The target is a bacterial phospholipase C/D domain-containing protein, and the sequence used may cover only one of its domains.

Target sequence: MASWMVHLRIADKLLDRIKDLDETAFVMGNIAPDSGVPNENWTEFHPPKVVSHFKTKADDETFFDVEEFCDKYFNEELIGSYSKKEYSFFLGYYVHLLTDIDWTNDVYCGLLKAYPKEAAQDKNKLVWTAKGDWYDIDFLYLEEHPDFRAFHIYESAVDYDNEFMDIFSKDAFENRRQYICGFYRSDNHGELHRNYTYLTPEQSADFVDRTVQKILTQKYL

Starting minibinder, 63 residues: MKTKEEQIEYFKKGAKEMYEKGLSTDEIFEILQDRIKFIPIEERKTMNEVYEEVHDYIKSFDK

Computed backbone of the complex, before any changes:
Amino acid sequence: MASWMVHLRIADKLLDRIKDLDETAFVMGNIAPDSGVPNENWTEFHPPKVVSHFKTKADDETFFDVEEFCDKYFNEELIGSYSKKEYSFFLGYYVHLLTDIDWTNDVYCGLLKAYPKEAAQDKNKLVWTAKGDWYDIDFLYLEEHPDFRAFHIYESAVDYDNEFMDIFSKDAFENRRQYICGFYRSDNHGELHRNYTYLTPEQSADFVDRTVQKILTQKYL
Amino acid sequence: MKTKEEQIEYFKKGAKEMYEKGLSTDEIFEILQDRIKFIPIEERKTMNEVYEEVHDYIKSFDK
Repeated sequence: MASWMVHLRIADKLLDRIKDLDETAFVMGNIAPDSGVPNENWTEFHPPKVVSHFKTKADDETFFDVEEFCDKYFNEELIGSYSKKEYSFFLGYYVHLLTDIDWTNDVYCGLLKAYPKEAAQDKNKLVWTAKGDWYDIDFLYLEEHPDFRAFHIYESAVDYDNEFMDIFSKDAFENRRQYICGFYRSDNHGELHRNYTYLTPEQSADFVDRTVQKILTQKYL
Repeated sequence: MKTKEEQIEYFKKGAKEMYEKGLSTDEIFEILQDRIKFIPIEERKTMNEVYEEVHDYIKSFDK
């Protein structure tokens, strides 16, 4: 699944392309699928990721049931009845699911294909190592873009209540906002100006651009 | 700063709890990999060794 920063980068580009959004609702909706509230040990989430990401096929890690999401929250009838705030939130959520599909099929599967011996030996160790590059790229982007609009919108959305979906608690989005902002405003990263092995900053930017274009061709965009 | 042994216990405890709640081993690995973001950078130097021990522990759940 794509990192929180990759989601925000895609949302930011879409804010330039989609007219008449409630920008805060769109950005909050864009992160909302990752807003399961953890227990103390981070071993249980409410809701669990399989629920919030519509992962309805237990034997297929690449499957996201976007059709079920749309049937429940983002179909023609509901879209016609939503306020601007509601529309913008659920559009953001839809964008998140589409982004995770594209990340999984492009970046994650691409990693496994690029390192077939490592993937066959220990897929989870390969992904663990690659996440070091993925996360450092996020911090590099923030360093290079101090005026990053979508992240500023997200940081400013203090106490944004869940009024949208029964699967999240009322304070789930604020709980996640505190965590994401704390993480990206920390020094908890490696050396940023290095050679990248499993994903480069250029490859990450190319993914963002290609995924934005693919999202803009989708039925409800 | 957590020692290597403390990191191993931290991850093993989390993995056991998730397995008892019915998560698959792949789901457990994904969650634990995300928890690594909370480990100070200077403690990450031992993470390959921590990963090896925790990985073998998790794989034992399916046997």

The site combines a target loop bearing Pro38, Trp42 and Phe45, helices bearing Trp4, Trp128, Tyr135 and Tyr179, and another loop around Asn188. The three-helix binder initially met it mainly through helices 2 and 3. All structures and binding changes described here were predicted by computation, not observed in experiments. Each variant was made from the running best and compared with it.

## Variant 1: R35F+K37N

The predicted effect of R35F+K37N was strongly positive. In binder helix 2, Arg35 had rested against target Trp42, whereas Phe35 also reached Pro38 and Phe45, a nonpolar patch suited to a ring. Binder Asn37 stayed against target Trp4, hydrogen-bonded to Tyr135 and moved its backbone bond from Asn188 to Arg176. The pose shifted, and binder Tyr10 engaged target Glu40 and Trp42. Neither mutation could be credited alone, and both were carried forward.

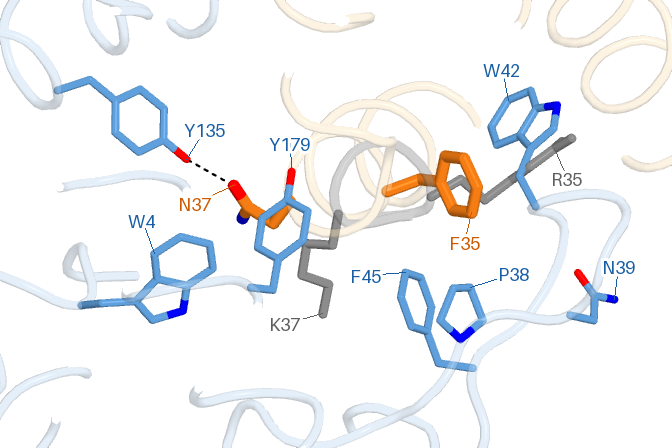
R35F and K37N, with the old binder laid onto the new pose, old side chains in gray, new ones in orange, and target residues including Trp42, Phe45 and Tyr135 in blue. Throughout, dashed lines are the polar contacts of just the one model drawn; the text counts only contacts that most of the models share.

## Variant 2: F29L+F38I

F29L+F38I came out ahead in the prediction. In helix 2, Leu29 touched target Asn124 as phenylalanine had. Binder Ile38 kept target Pro38 and Phe45 but exchanged Gly36 and Arg176 for Trp4 and Tyr179, suggesting that a compact branched chain fitted better among these rings. Binder Arg44 gained a salt bridge to target Asp136, while binder Glu30 lost one to target Lys49. Both mutations joined the running best.

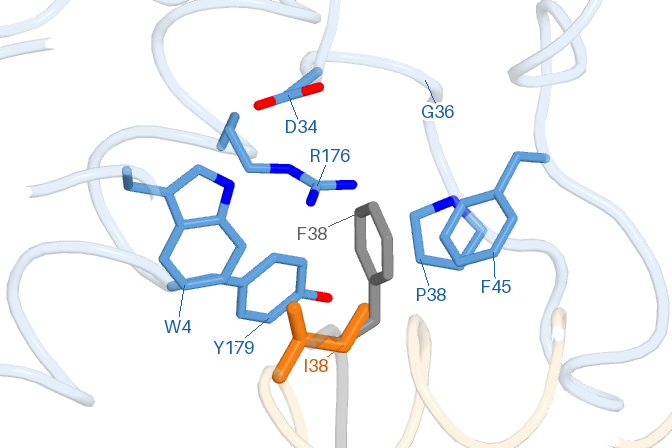
F38I among target Trp4, Pro38, Phe45 and Tyr179.

## Variant 3: T46F+Y51F

The calculation strongly disfavored T46F+Y51F. Position 46 in helix 3 made no lasting target contact with either side chain. Binder Tyr51 had leaned on target Trp128, and Phe51 no longer did. The hydroxyl may have helped place the ring, or the bulk of Phe46 may have disturbed the helix.

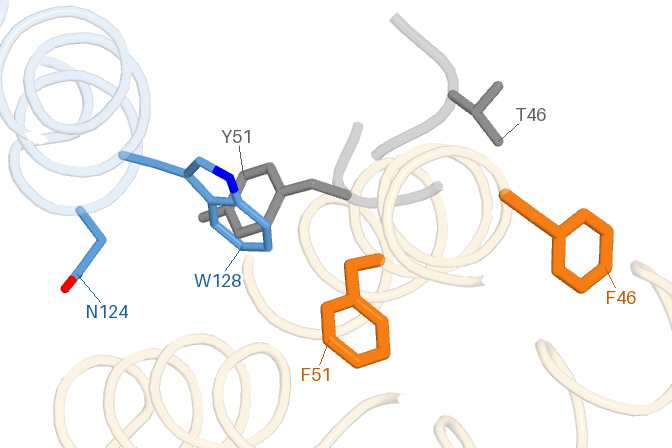
T46F and Y51F with target Asn124 and Trp128.

## Variant 4: E30T+F35T

E30T+F35T underperformed in silico. In helix 2, Thr30 removed a negative charge near target Glu61 and only grazed Asn124. Binder Thr35 retained target Pro38, Trp42 and Phe45 as neighbors. A small polar side chain probably covered them less well than phenylalanine, and threonine is also a poor helix former.

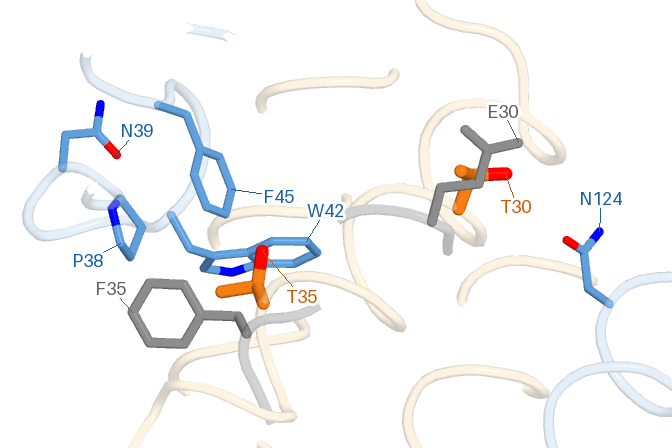
E30T and F35T with target Pro38, Trp42, Phe45 and Asn124.

## Variant 5: F11V+R44N

With F11V+R44N, the modelled interaction got much weaker. Phe11 in helix 1 had held target Trp42. Arg44 in helix 3 had paired with target Asp136, hydrogen-bonded to Asn188 and lain against Tyr135 and His189. Neither shorter replacement kept a stable contact, and the pose shifted, plausibly because two separate anchors went at once.

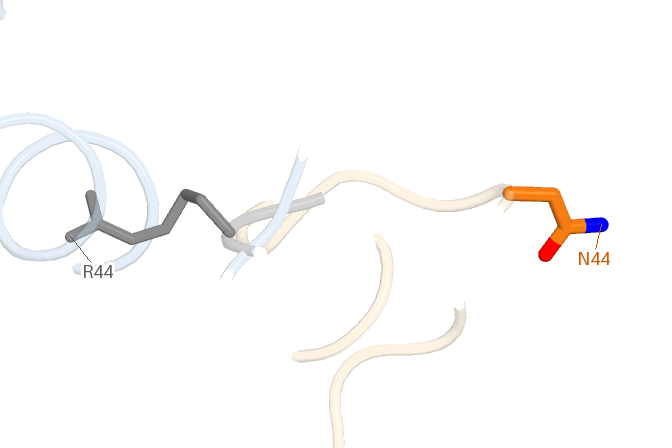
R44N, with the old binder laid onto the new pose and no target residue close enough to draw.

## Variant 6: Y10F+N48R

Y10F+N48R came out far behind in the prediction. Phe10 in helix 1 stayed against target Trp42 but, lacking a hydroxyl, lost the hydrogen bond to the Glu40 backbone. In helix 3, Asn48 had hydrogen-bonded to target Trp128, whereas Arg48 found no lasting partner. Binder Arg44 also lost its salt bridge, so several missing polar contacts could have contributed.

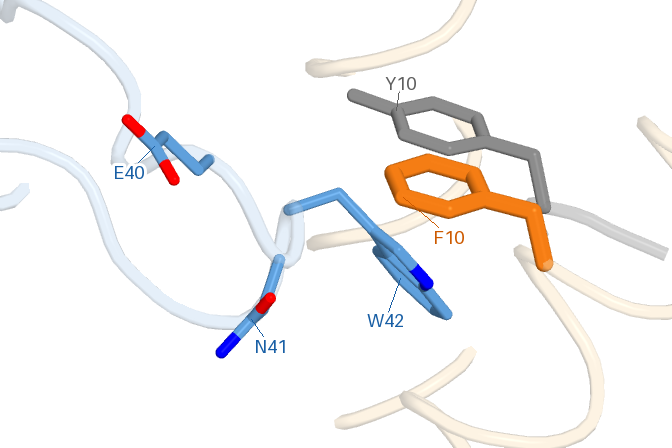
Y10F beside target Glu40, Asn41 and Trp42.

## Variant 7: I38F+Y51V

I38F+Y51V had a negative predicted effect. Restoring binder Phe38 gave up target Trp4 and Tyr179 for Gly36 and Arg176, and the salt bridge from binder Arg44 disappeared. This mirrored variant 2 and supported a preference for isoleucine. Binder Val51 still touched target Trp128, though its smaller surface may have added to the cost.

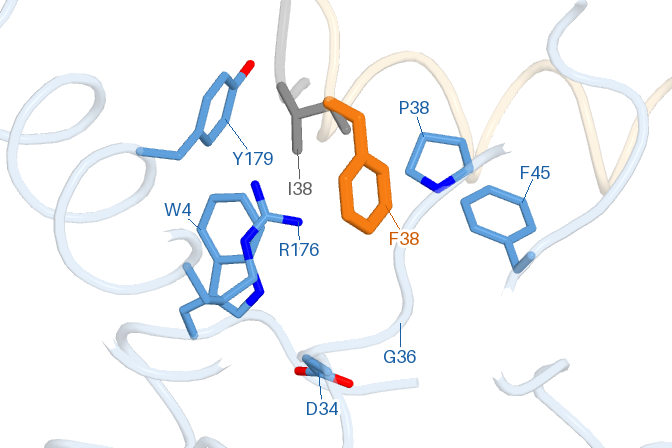
I38F with target Trp4, Gly36, Arg176 and Tyr179.

## Variant 8: I38K+E42R

I38K+E42R was disfavored by the calculation. Binder Lys38 reached target Trp4 and Tyr179 but left Pro38 and Phe45. Position 42, in a binder loop, only brushed target Asp187 and Asn188 before and after. The likelier cause was therefore the lysine, which brought a charge into a largely nonpolar pocket.

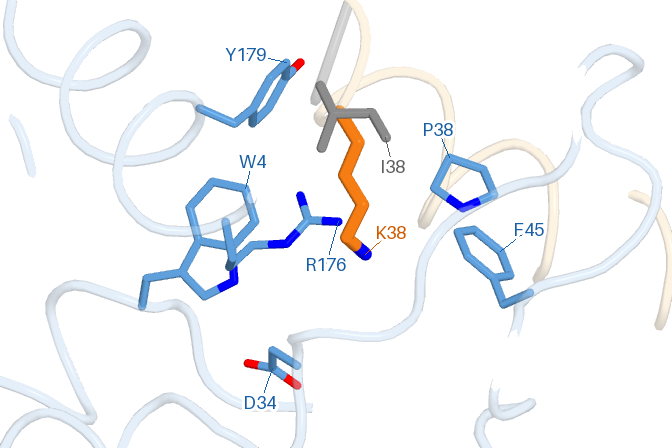
I38K among target Trp4, Pro38, Phe45 and Tyr179.

## Variant 9: I38F+M47K

In silico, I38F+M47K underperformed by a wide margin. Binder Phe38 now met only target Pro38 and Arg176. In helix 3, Met47 had spanned target Trp128 and Asn188, but Lys47 kept only Trp128, and binder Arg44 lost its hold on Asn188 too. A new positive charge so near that arginine may have displaced it.

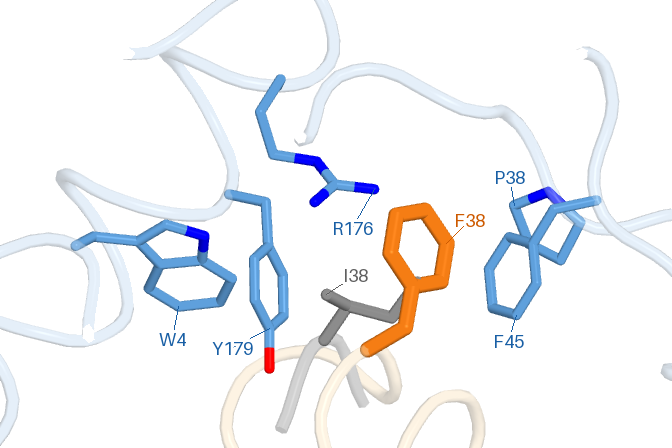
I38F with target Trp4, Pro38, Phe45 and Arg176.

## Variant 10: L32I+D34T

The modelled interaction became far weaker with L32I+D34T. In helix 2, Ile32 lost the contact leucine had made with target Trp42, and Thr34 replaced a salt bridge to target Lys49 with a hydrogen bond. Binder Phe11 and Ala15 also came away from Trp42. Two beta-branched residues may have altered how the helices sat around that target ring.

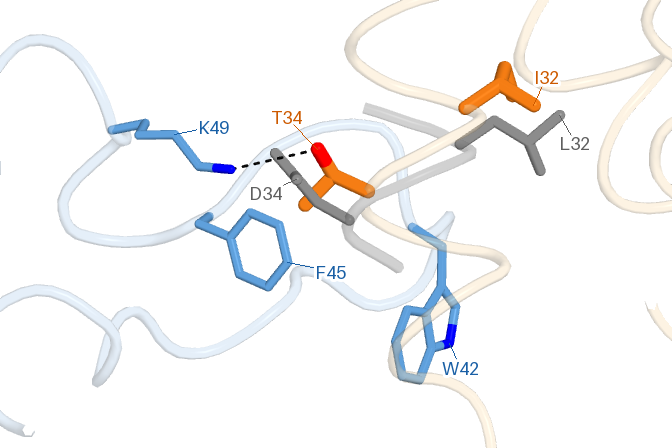
L32I and D34T with target Trp42, Phe45 and Lys49.

## Variant 11: L29M+H55N

For L29M+H55N, the predicted effect was strongly negative. Binder Met29 preserved the contact with target Asn124. His55 in helix 3 had hydrogen-bonded to target Asp122 and rested against Asn124 and Lys125, none of which Asn55 maintained. That pointed to the histidine, although binder Asp26 also lost its bond to Asn124.

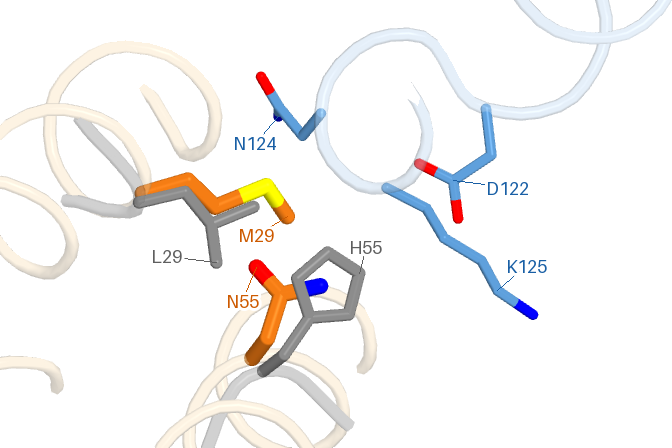
L29M and H55N beside target Asp122, Asn124 and Lys125.

## Variant 12: M18V+I38S

The prediction put M18V+I38S far behind the running best. Shortening Met18 in helix 1 kept target Thr43 within reach but not Trp42. Binder Ser38 retained only target Tyr179, leaving Trp4, Pro38 and Phe45. Both mutations removed nonpolar surface from aromatic neighbors, a likely reason for the drop.

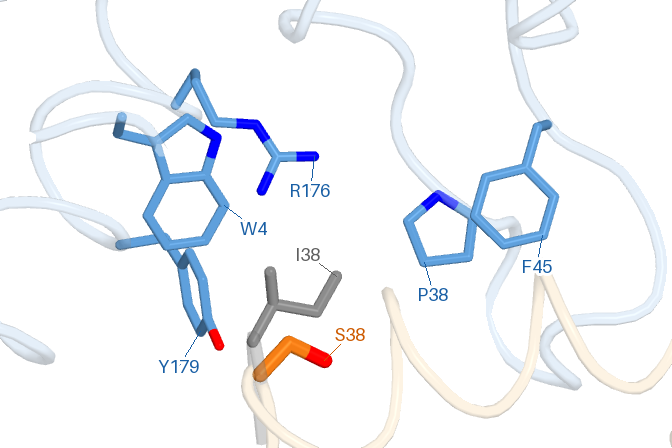
I38S among target Trp4, Pro38, Phe45 and Tyr179.

## Variant 13: I28G+E43T

I28G+E43T left the modelled interaction about unchanged. Position 28 in helix 2 and position 43 in the following loop only skimmed target Trp42 and Asn188, respectively, before and after. Their marginal role may explain the tolerance, even though binder Lys59 lost its salt bridge to target Asp122. The mutations were not kept.

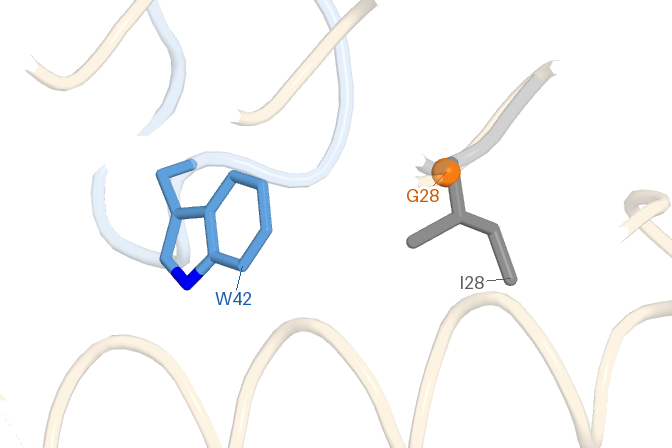
I28G near target Trp42.

## Variant 14: G14S+N37F

G14S+N37F came out roughly level in the prediction. Ser14 in helix 1 added a hydrogen bond to the backbone of target Trp42. Binder Phe37 traded the hydrogen bond to target Tyr135 for broader packing against Trp128, Lys131, Tyr135 and Phe183. Meanwhile binder Ala15 and Met18 left Trp42, so gains and losses may have cancelled. The running best stayed as it was.

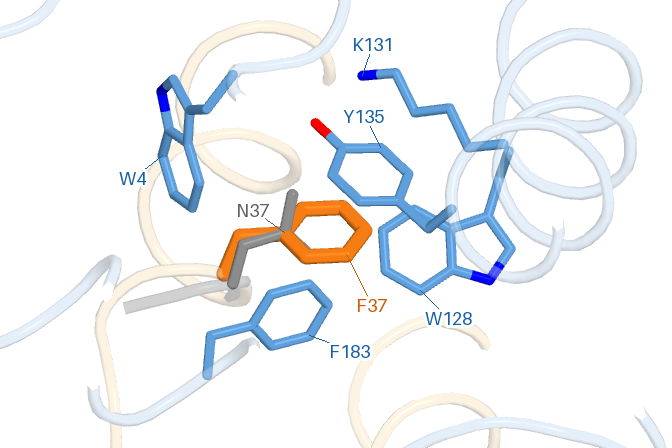
N37F with target Trp128, Lys131, Tyr135 and Phe183.

## Variant 15: F11L+Y51L

F11L+Y51L was heavily disfavored by the calculation. The binder's new leucines still touched target Trp42 and Trp128, respectively, but position 11 lost its backbone hydrogen bond and binder Arg44 its salt bridge. Flat aromatic rings probably matched these tryptophans better than leucine did.

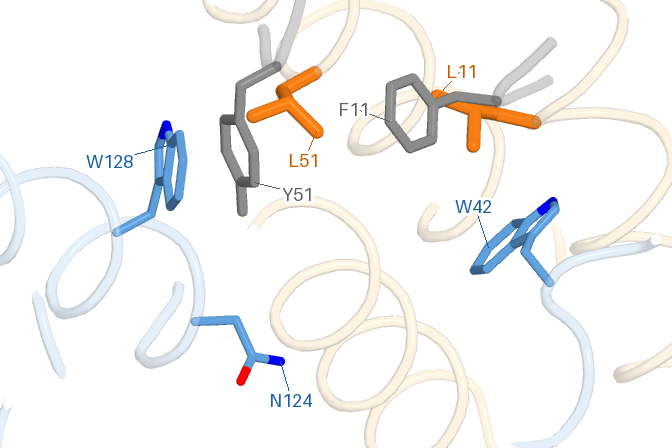
F11L and Y51L with target Trp42, Asn124 and Trp128.

## Variant 16: A15L+M47F

A15L+M47F weakened the modelled interaction. Ala15 in helix 1 had sat against target Trp42, but Leu15 did not, and binder Ile31 and Leu32 lost that ring too. Binder Phe47 kept target Trp128 while giving up Asn188. The bulkier side chains may have crowded an already close fit.

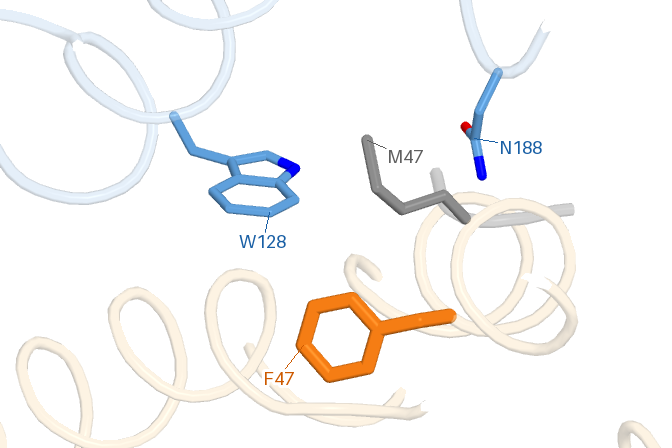
M47F with target Trp128 and Asn188.

## Variant 17: D34L+F35R

The predicted effect of D34L+F35R was about neutral. Binder Leu34 still lay against target Phe45 and Lys49 but could not form the salt bridge, which binder Glu30 took over. Binder Arg35 touched target Pro38, Trp42 and Phe45 just as phenylalanine had, perhaps using its flat guanidinium group in place of a ring. Binder Arg44 lost its salt bridge without a clear net cost. Neither mutation was carried forward.

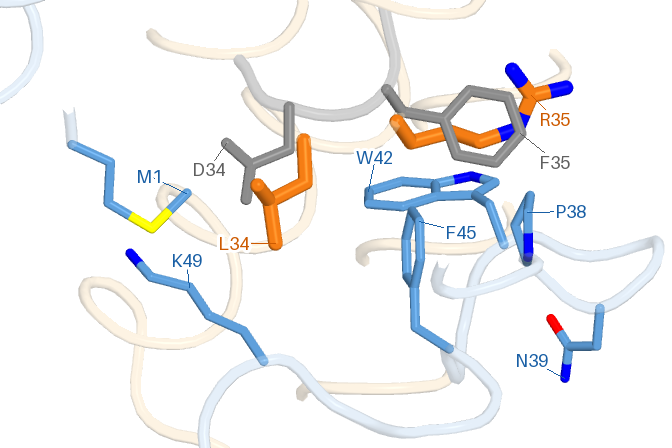
D34L and F35R with target Pro38, Trp42, Phe45 and Lys49.

## The resulting design

The best design overall was variant 2, carrying F29L+R35F+K37N+F38I. It far outperformed the starting binder in silico, and its interface was predicted with confidence.

Final sequence: MKTKEEQIEYFKKGAKEMYEKGLSTDEILEILQDFINIIPIEERKTMNEVYEEVHDYIKSFDK

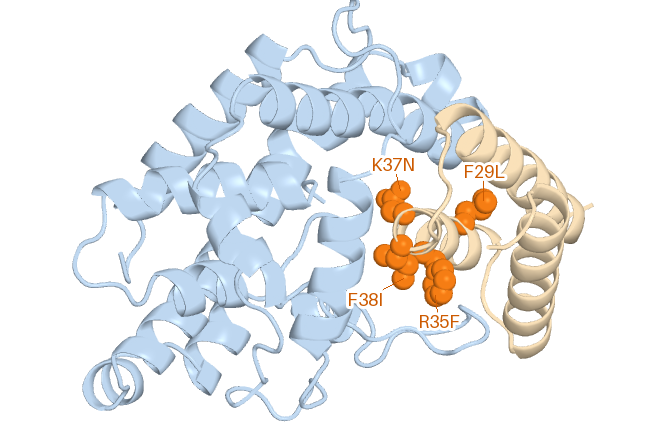
The whole final complex, with the target in pale blue, the binder in pale orange and the side chains changed from the start as orange spheres.

## What the predictions favor

Because mutations came in pairs, preferences at single positions are inferences. Around target Trp42, the predictions favored a close nonpolar enclosure from binder Tyr10, Phe11, Met18, Ile31 and Leu32, with a small Ala15. Binder position 35 suited a large side chain with a flat face, either phenylalanine or, alongside Leu34, arginine. Position 38 did best with isoleucine, compact and hydrophobic, between target Trp4, Pro38, Phe45 and Tyr179. Position 37 accepted asparagine or, alongside Ser14, phenylalanine against target Tyr135.

On binder helix 3, the calculation favored Arg44 reaching target Asp136 and Asn188, a flexible Met47, polar Asn48 and aromatic Tyr51 around target Trp128, and His55 bonding to target Asp122.

The predictions argued against aromatic, charged or small polar residues at binder position 38, against shortening Phe11, Arg44 or His55, and against replacing Tyr51 or adding bulk at positions 15 and 47. They favored keeping both target Trp42 and Trp128 covered while preserving the polar contacts around them.